Designing a nanobody against an Actinomycetes adhesin

This site on an adhesin from Actinomycetes poses a mixed chemical problem. Its strands offer backbone groups for hydrogen bonding beside a patch of oily side chains, while a neighbouring helix presents a positively charged arginine.

The target sequence is: MLTLTENAQTAVETLTTRAGLPEEGGLRIAEQDSGGFELALVAEPAPGDDVVAQGAARVYVDQRTSQSLTDQQLDVEPSGTGTAFTLTRQ

The starting binder, a nanobody, is: QVQLVESGGGLVQPGGSLRLSCAASGFTFSDYATTWVRQAPGKGPEWIADIYLGSTMNRDDSTKGRFTISRDNAKNTLYLQMTSLKPEDTALYYCTAQGARWRIGQGPIEYRGPGTQVTVSS

Computed backbone of the complex, before any changes:
């Protein structure tokens, strides 16, 4: 199961609040056909998404992607344009 | 070419009103979270309010109830209606737009306009 660091939890809460999303809003992670992962701000989970809830943060993962992330942790680190989400093996 | 251009600023007396506009071009405006931010001389940026997917959030307690954010997606324009203006509202006001999709390892794409000056003085 994907887990969130405290920093990632805060970042997700900040992004969803700044975007004006409803209470069910969150960050969705989906594996791309070309490889890698896309992040999206969404107002609600898609049908069949796995839900990672930590505080007010909601992270949604489609079922295919969930298998790829079983032992991963979502974290954040500085980037050139701000704060970037990263995945690390636990 | 991506542009955000603010207008509607100027000099106004205390208690007055102004309506700011932020005209957007070069991107799909409705796919972005949009915000108004102000920055007074010698201070850091202050986030006023934003709109995404038709929902609004007022972030700044000092302007709550006096400033109203709205958006017209057909015109690609973000608005800030300001009333009961006070000298402490004097600042450069600018809009931002943040993309709702990006890739892991990167930050979200953000655009920012040059701003319009609002001065509240007798």
């Amino acid at each position: 199961m994907l887990t969130l660091t405290e920093n990632a939890q805060t970042a997700v809460e900040t992004l969803t609040t700044r975007a004006g999303l409803p209470e069910e809003g969150g960050l969705r992670i989906a594996e791309q056909d070309s490889g890698g992962f896309e992040l999206a701000l969404v107002a609600e989970p898609a049908p069949g998404d796995d839900v990672v809830a930590q505080g007010a943060a909601r992270v949604y993962v489609d079922q295919r992607t969930s298998q790829s992330l079983t032992d991963q942790q979502l974290d954040v680190e500085p980037s050139g344009t701000g704060t970037a989400f990263t995945l690390t093996r636990q | 070419q991506v542009q955000l251009v603010e207008s509607g600023g100027g000099l106004v007396q205390p208690g007055g009103s102004l309506r700011l506009s932020c005209a957007a071009s070069g991107f799909t405006f409705s796919d972005y979270a949009t915000t108004w931010v102000r920055q007074a001389p010698g201070k850091g940026p202050e986030w006023i309010a934003d709109i995404y997917l038709g929902s609004t959030m007022n972030r700044d307690d000092s302007t709550k109830g006096r400033f109203t954010i709205s958006r017209d997606n057909a015109k690609n324009t973000l608005y800030l209606q300001m009333t009961s203006l006070k000298p402490e509202d004097t600042a450069l006001y600018y809009c931002t737009a943040q993309g709702a999709r990006w890739r892991i390892g990167q930050g979200p794409i953000e655009y920012r306009g040059p701003g319009t000056q609002v001065t509240v003085s007798s």

All structures and outcomes here are computed rather than measured, with changes in binding reflecting how a prediction judges each interface. Residues are numbered sequentially along each chain, not by an antibody scheme.

At the start, the binder's third recognition loop, CDR3, pairs its backbone with target Phe37, Leu39, Leu41 and Phe85, and sets Trp102 and Ile104 against the oily patch. The other loops, CDR1 and CDR2, meet the helix around target Arg18 and Ala19. Each round edits the best design so far.

1. How does changing arginine 103 to lysine alter recognition of the target? Predicted recognition is about the same. In CDR3, Arg103 hydrogen-bonds to the backbone of target Gly35, whereas lysine only grazes target Phe37. That bond seems dispensable, but the edit brings no gain and is not kept.

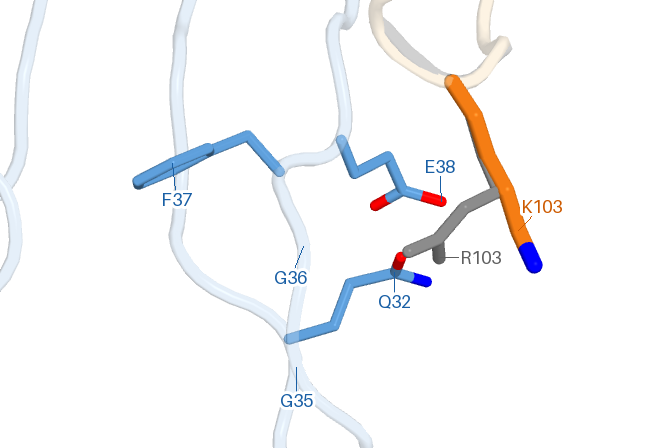
Arginine 103 to lysine near target Gly35 and Phe37, with the old side chain gray, the new one orange and target residues blue. In every panel, a dashed line is a polar contact in that particular model; the text counts only contacts that most of the models share.

2. Does a variant with tyrosine 52 to arginine, serine 55 to tyrosine and arginine 101 to asparagine lose affinity? Yes, predicted affinity falls sharply, and the edits are dropped. Beforehand, Tyr52 rests on target Ala19 and Leu21 and bonds to the Leu41 backbone, Ser55 skims target Gly20, and Arg101 forms a salt bridge with target Glu38. The variant cannot be placed reliably, and no single edit can be blamed.

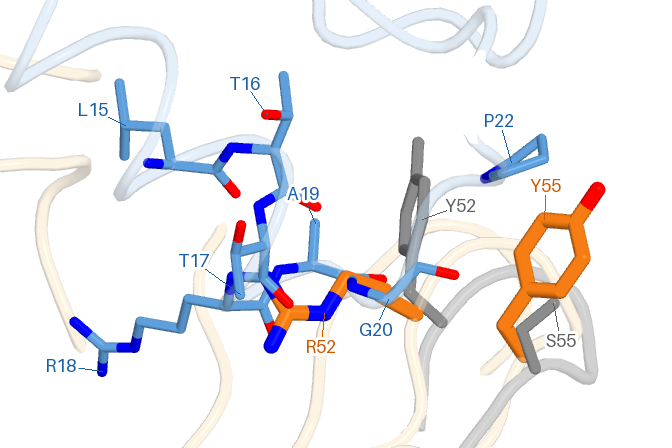
Tyrosine 52 to arginine and serine 55 to tyrosine, overlaid on the earlier pose near target Ala19 and Gly20.

3. Does changing aspartate 50 to glycine and arginine 103 to leucine improve or worsen binding? Neither; the prediction looks neutral. CDR2 loses a faint touch on target Arg18, Ala19 and Gly20, while Leu103 leans against target Glu38 in place of the Gly35 bond. Position 103 apparently need not be charged here. The starting design stays.

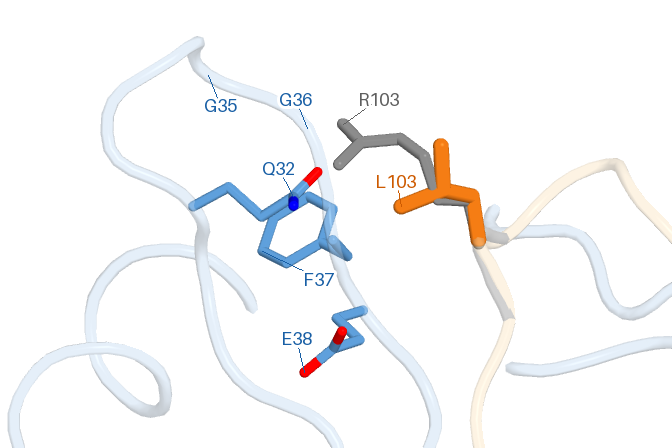
Arginine 103 to leucine, beside target Gly35 and Glu38.

4. Does binding rise after changing arginine 101 to lysine? No, modelled binding stays flat, so arginine remains. Lysine lies against target Glu38 and Ala40 without the former salt bridge, which suggests that a long, positive side chain can serve without that particular pairing.

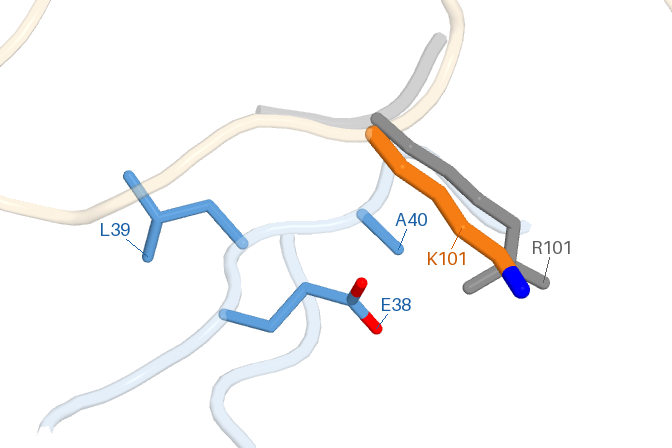
Arginine 101 to lysine, beside target Glu38 and Ala40.

5. Is glycine 105 to glutamine affinity-enhancing, affinity-reducing or affinity-neutral? It is computed to be neutral and is set aside. Both residues hydrogen-bond to target Phe85, backbone to backbone. There seems to be room for a side chain at this point in CDR3, although glutamine finds no new partner.

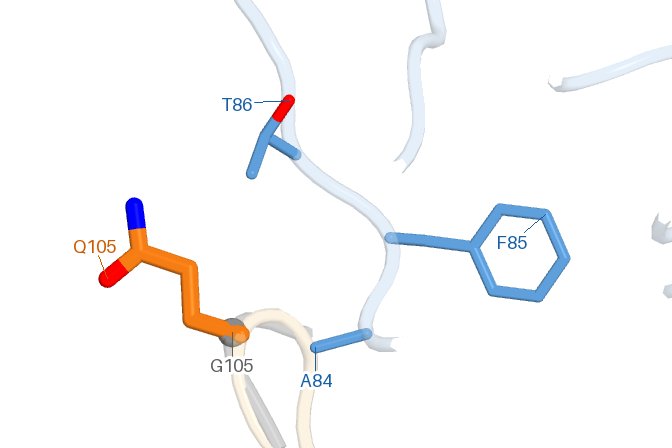
Glycine 105 to glutamine, beside target Ala84, Phe85 and Thr86.

6. If the best design so far acquires arginine 101 to lysine, arginine 103 to serine and glycine 105 to threonine, which way does binding move? Downward, the prediction says, so none is kept. The original residues engage target Glu38, Gly35 and Phe85 respectively, but the variant's placement is uncertain. Since Lys101 alone is tolerated, suspicion falls on the other edits or on the combination.

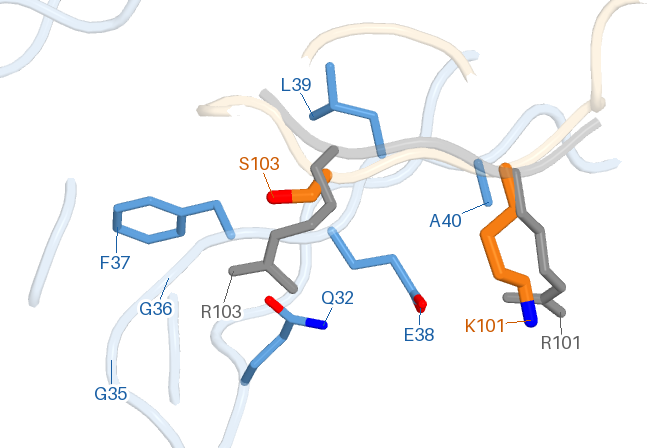
Arginine 101 to lysine and arginine 103 to serine, near target Gly35, Glu38 and Ala40.

7. How do alanine 100 to leucine and isoleucine 104 to phenylalanine alter recognition? Predicted recognition hardly changes, and neither edit is retained. Leu100 keeps the backbone bond to target Leu41 and adds packing against it. Phe104 covers the same oily patch as isoleucine and reaches target Leu74, but loses the backbone bond to target Phe37. The gains and the loss may cancel.

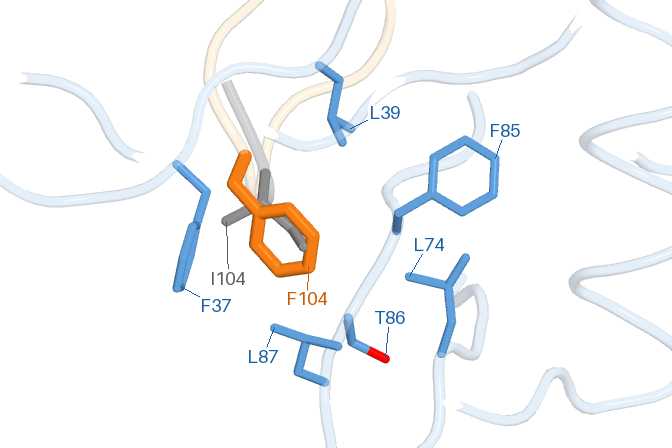
Isoleucine 104 to phenylalanine, among target Phe37, Leu39, Leu74 and Phe85.

8. Is affinity lost with arginine 59 to tyrosine, arginine 103 to isoleucine and isoleucine 104 to aspartate? Yes, the predicted loss is large, and the edits are discarded. Originally Arg59 holds target Arg18, Arg103 bonds to target Gly35, and Ile104 nestles among target Phe37, Leu39, Phe85 and Leu87. No dependable arrangement emerges afterwards. The cost of burying aspartate's charge in that oily patch is a plausible cause, though it is not tested alone.

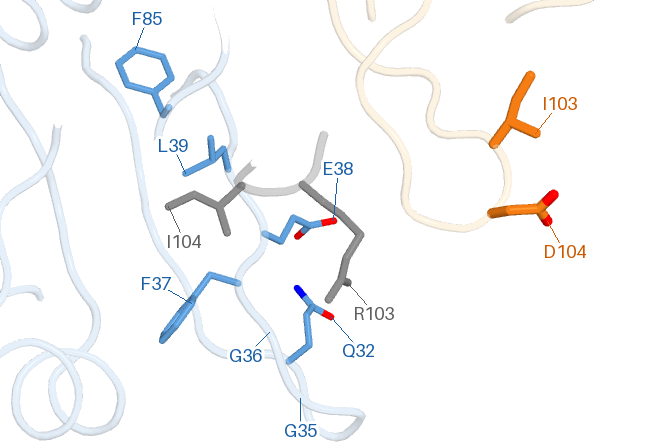
Isoleucine 104 to aspartate and arginine 103 to isoleucine, overlaid on the earlier pose near target Gly35, Phe37 and Phe85.

9. Can you tell whether arginine 101 to threonine improves or worsens binding? It worsens predicted binding, so arginine stays. Arg101 reaches target Glu38 and Ala40, whereas the threonine variant has no trustworthy placement. Given that lysine is tolerated, the short, branched, uncharged threonine probably lacks the reach or charge that suits this acidic neighbour.

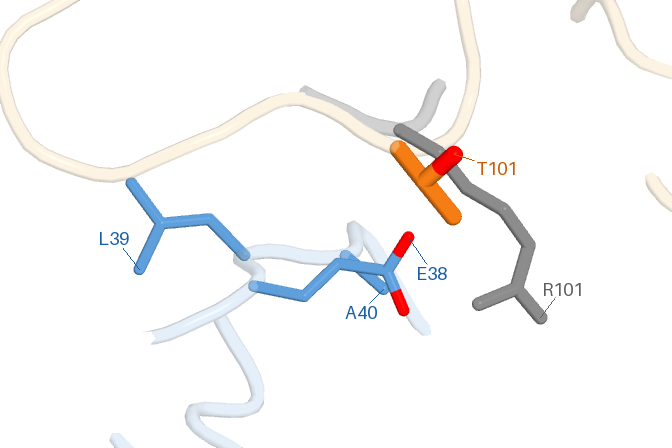
Arginine 101 to threonine, beside target Glu38, Leu39 and Ala40.

10. Does binding rise after changing threonine 35 to valine and threonine 96 to valine? No, it stays level in the prediction, and both threonines remain. Each edit swaps a hydroxyl for a methyl group. Position 35 in CDR1 loses a glancing touch on target Arg18, and position 96 has no lasting target contact either way.

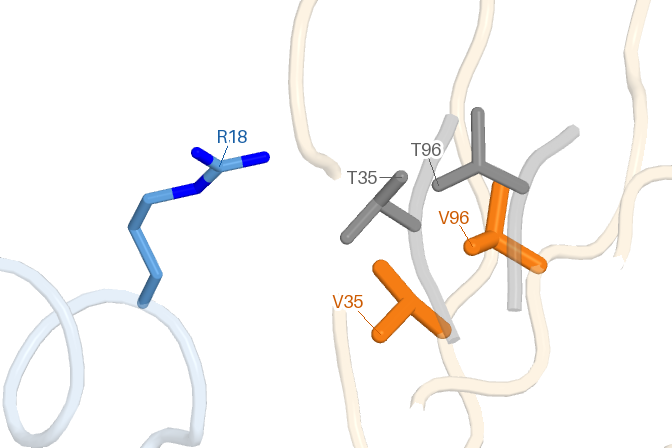
Threonine 35 to valine and threonine 96 to valine, with target Arg18.

11. How would you categorise alanine 33 to leucine, tyrosine 52 to leucine and glycine 107 to proline: enhancing, reducing or neutral? They enhance predicted affinity, giving a new best design so far. Leu33 extends CDR1's packing from target Ala19 to Arg18. Leu52 keeps target Ala19, leaves Leu21 and trades a hydrogen bond to Leu41 for packing. Pro107, like glycine, only brushes the target loop around Ser79. Target Arg18 switches its salt bridge from binder Glu110 to Asp50 and gains a hydrogen bond from Thr35, while binder Ser55 settles on target Gly20. A snugger fit around the helix may explain the shared gain.

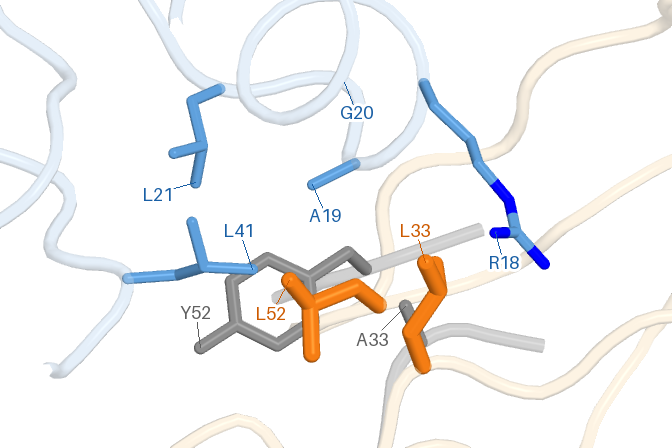
Tyrosine 52 to leucine and alanine 33 to leucine, near target Arg18, Ala19 and Leu41.

12. If this design acquires alanine 100 to threonine and isoleucine 109 to proline, where does binding go? Upward, by prediction, and both edits carry forward. Thr100 keeps the backbone bond to target Leu41 and adds packing there. Position 109 has no steady target contact before or after, though proline may stiffen CDR3. Binder Arg59 bonds to the backbone of target Arg18, while Leu33, Thr35 and Asp50 lose contacts with that residue, so the source of the gain is unclear.

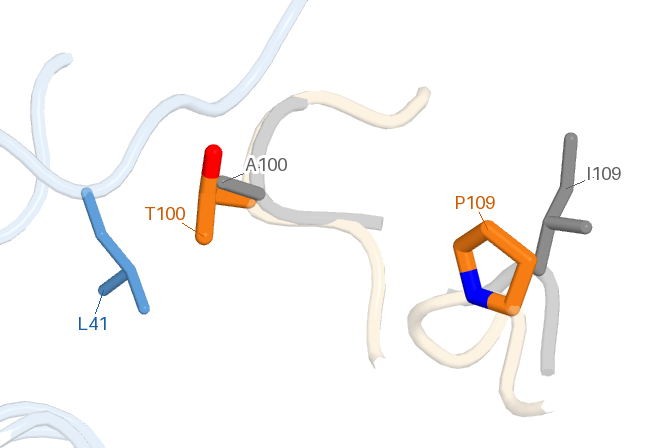
Alanine 100 to threonine and isoleucine 109 to proline, with target Leu41.

13. How does glycine 105 to asparagine alter recognition? Modelled recognition improves, and the edit is kept. The backbone bond to target Phe85 persists, while binder Leu33, Thr35 and Asp50 regain their contacts with target Arg18. The effect may pass through loop shape. Simply replacing glycine may not suffice, since glutamine is neutral in round 5, albeit in a different background.

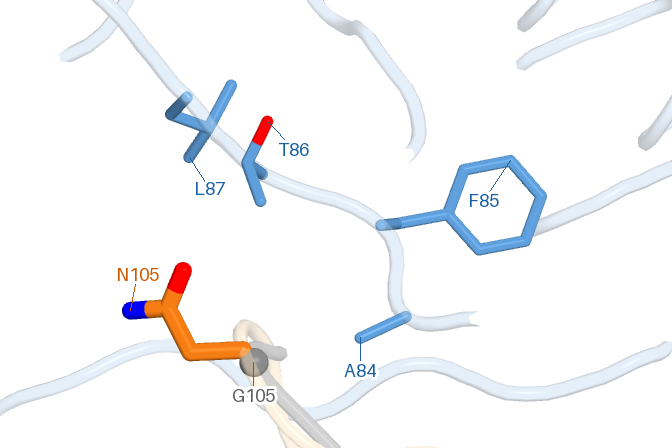
Glycine 105 to asparagine, beside target Ala84, Phe85 and Thr86.

14. Does the variant with leucine 33 to tyrosine, tryptophan 102 to proline and arginine 103 to glutamine lose affinity? Yes, computed affinity drops steeply, and the edits are rejected. Beforehand, Leu33 sits on the target helix, Arg103 makes only light contact, and Trp102 lies among target Leu15, Leu27, Leu39, Leu41 and Phe85. The variant finds no convincing position. Proline lacks both the large ring and a backbone NH for pairing with target Leu39, making it the likeliest, though unproven, cause.

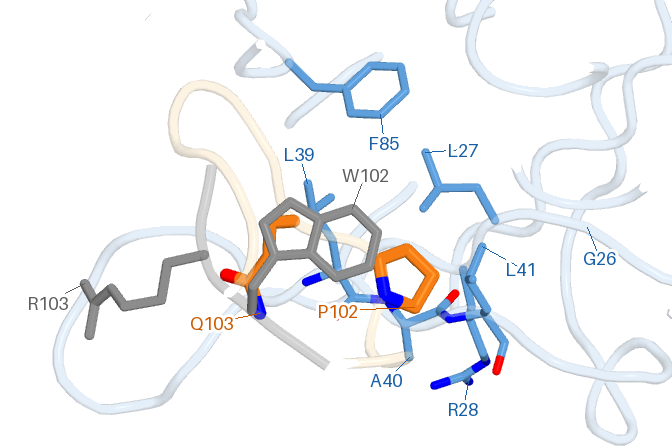
Tryptophan 102 to proline and arginine 103 to glutamine, overlaid on the earlier pose near target Leu27, Leu39 and Phe85.

15. Do leucine 53 to glycine, methionine 57 to isoleucine, asparagine 58 to tyrosine and glycine 99 to serine improve or worsen binding? Together they improve predicted binding, and all are adopted. Ile57 rests on target Gly20 as methionine does, and the other positions have no stable target contact. Unedited Ser55 now presses against Gly20 and hydrogen-bonds to its backbone, suggesting that CDR2 has settled differently.

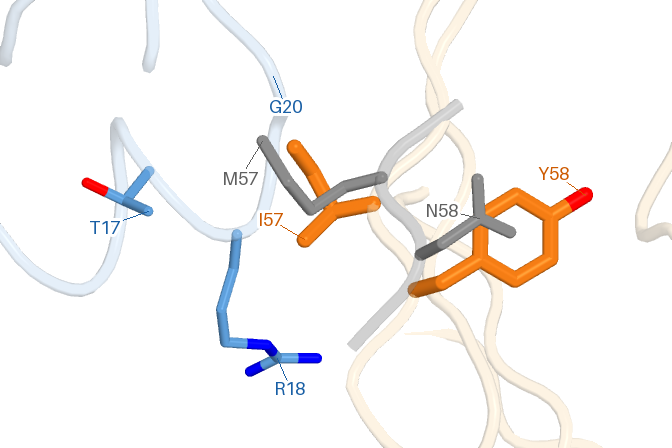
Methionine 57 to isoleucine and asparagine 58 to tyrosine, near target Thr17, Arg18 and Gly20.

16. Does binding rise after changing serine 55 to proline and glutamate 110 to tyrosine? Yes, it is predicted to rise, and both edits stay. Pro55 still lies against target Gly20 but gives up serine's hydrogen bond. Neither residue at 110 holds the target, and binder Gln98 loses a bond to target Arg18. The contacts do not explain this gain.

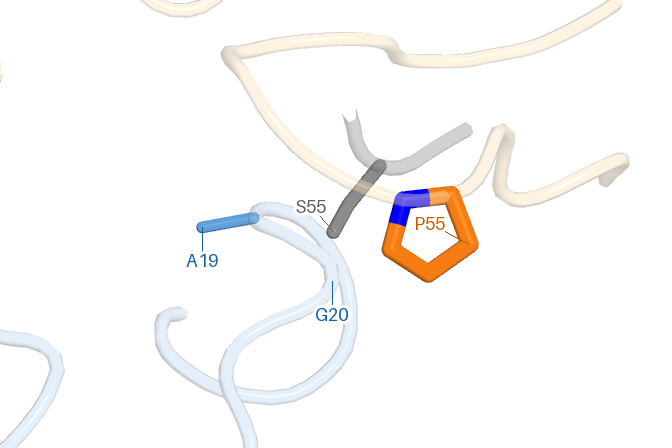
Serine 55 to proline, beside target Ala19 and Gly20.

17. Is threonine 56 to glycine enhancing, reducing or neutral for affinity? It is enhancing in the prediction and joins the best design so far. Neither residue steadily touches the target, and neighbouring Pro55 loses its packing on target Gly20. Glycine may ease the CDR2 turn after proline, but the contacts offer no explanation.

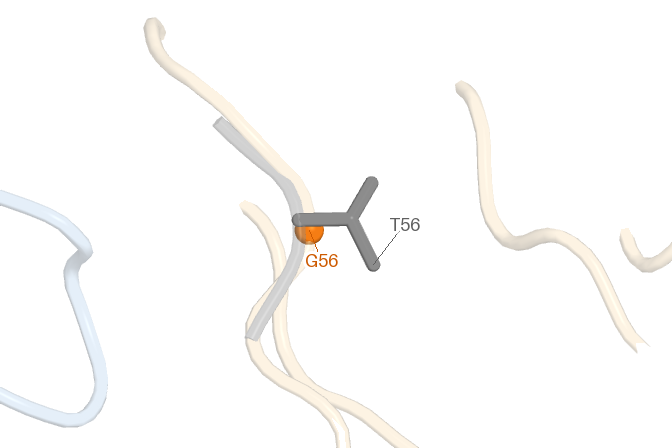
Threonine 56 to glycine, with no target residue near enough to draw.

18. Which way would binding move with arginine 59 to tryptophan, tryptophan 102 to leucine and proline 107 to leucine? Far downward, according to the prediction, so none is kept. Trp59 removes a positive charge near target Arg18 but scarcely reaches it. Leu107 gives up proline's packing on target Ser79 and Gly82. Leu102 loses target Leu15, Leu27, Ala40 and Leu41, and its backbone bond moves from Leu39 to Phe37. The binder shifts, parting Leu33 from target Ala19 and breaking Thr100's bond to target Leu41. Leucine may be too small to anchor position 102, although the other edits could contribute.

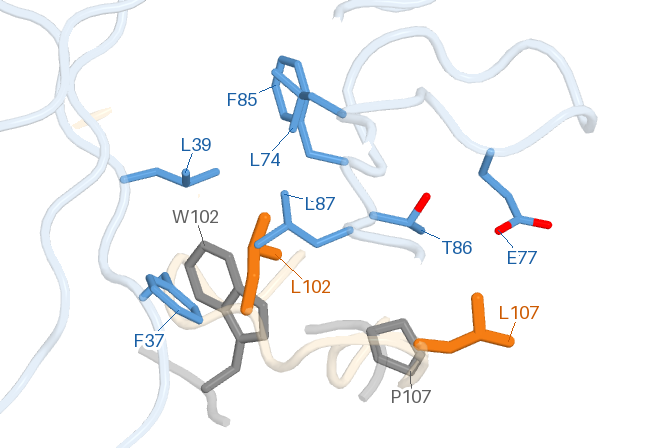
Tryptophan 102 to leucine and proline 107 to leucine near target Phe37, Leu39 and Phe85, with the old binder overlaid on the new pose.

19. How do aspartate 50 to serine and arginine 101 to tyrosine alter recognition? Predicted recognition becomes much worse, and the edits are dropped. Ser50 still touches target Arg18 but cannot form aspartate's salt bridge. Tyr101 packs against and hydrogen-bonds to target Glu38, where Arg101 by now only skims Leu39 and Ala40. Binder Trp47 also gains contact with Arg18. These additions apparently cannot offset the lost salt bridge, the lost charge at 101, or both.

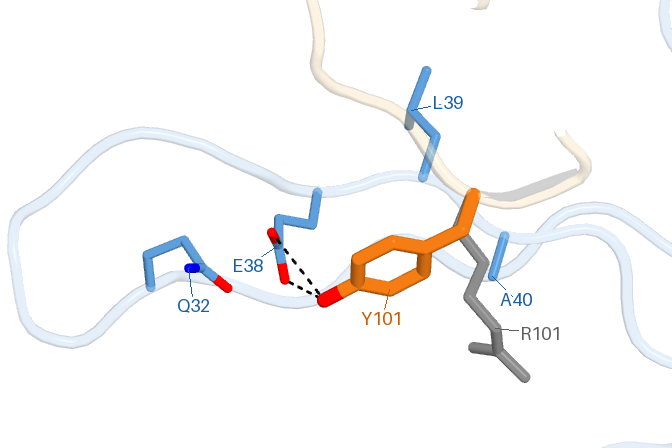
Arginine 101 to tyrosine, near target Glu38, Leu39 and Ala40.

The overall best design comes from round 17 and carries the edits of rounds 11, 12, 13, 15, 16 and 17. Its interface is confidently modelled, and its predicted binding is far better than that of the start.

Its sequence is: QVQLVESGGGLVQPGGSLRLSCAASGFTFSDYLTTWVRQAPGKGPEWIADILGGPGIYRDDSTKGRFTISRDNAKNTLYLQMTSLKPEDTALYYCTAQSTRWRINQPPPYYRGPGTQVTVSS

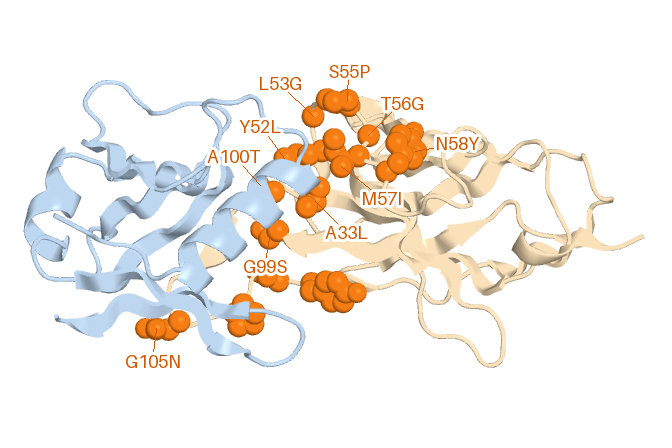
The final complex, with the target pale blue, the binder pale orange and side chains that differ from the start as orange spheres.

The predictions favour a CDR3 whose backbone at positions 100, 102, 104 and 105 pairs with target Leu41, Leu39, Phe37 and Phe85 respectively. They favour a large aromatic tryptophan at 102 and a hydrophobic residue at 104 to cover the oily patch, with asparagine at 105. Position 101 does best with a long, positive side chain, while 103 is more forgiving.

At the helix, the favoured binder sets leucines at 33 and 52 against target Ala19, Ile57 against target Gly20, and an acidic Asp50 opposite target Arg18. Loop shape also seems to matter, since Gly56 helps without a steady target contact. The predictions argue against threonine at 101 and, less certainly because the edits come in groups, against charging position 104, shrinking Trp102 or removing Asp50 once its salt bridge has formed.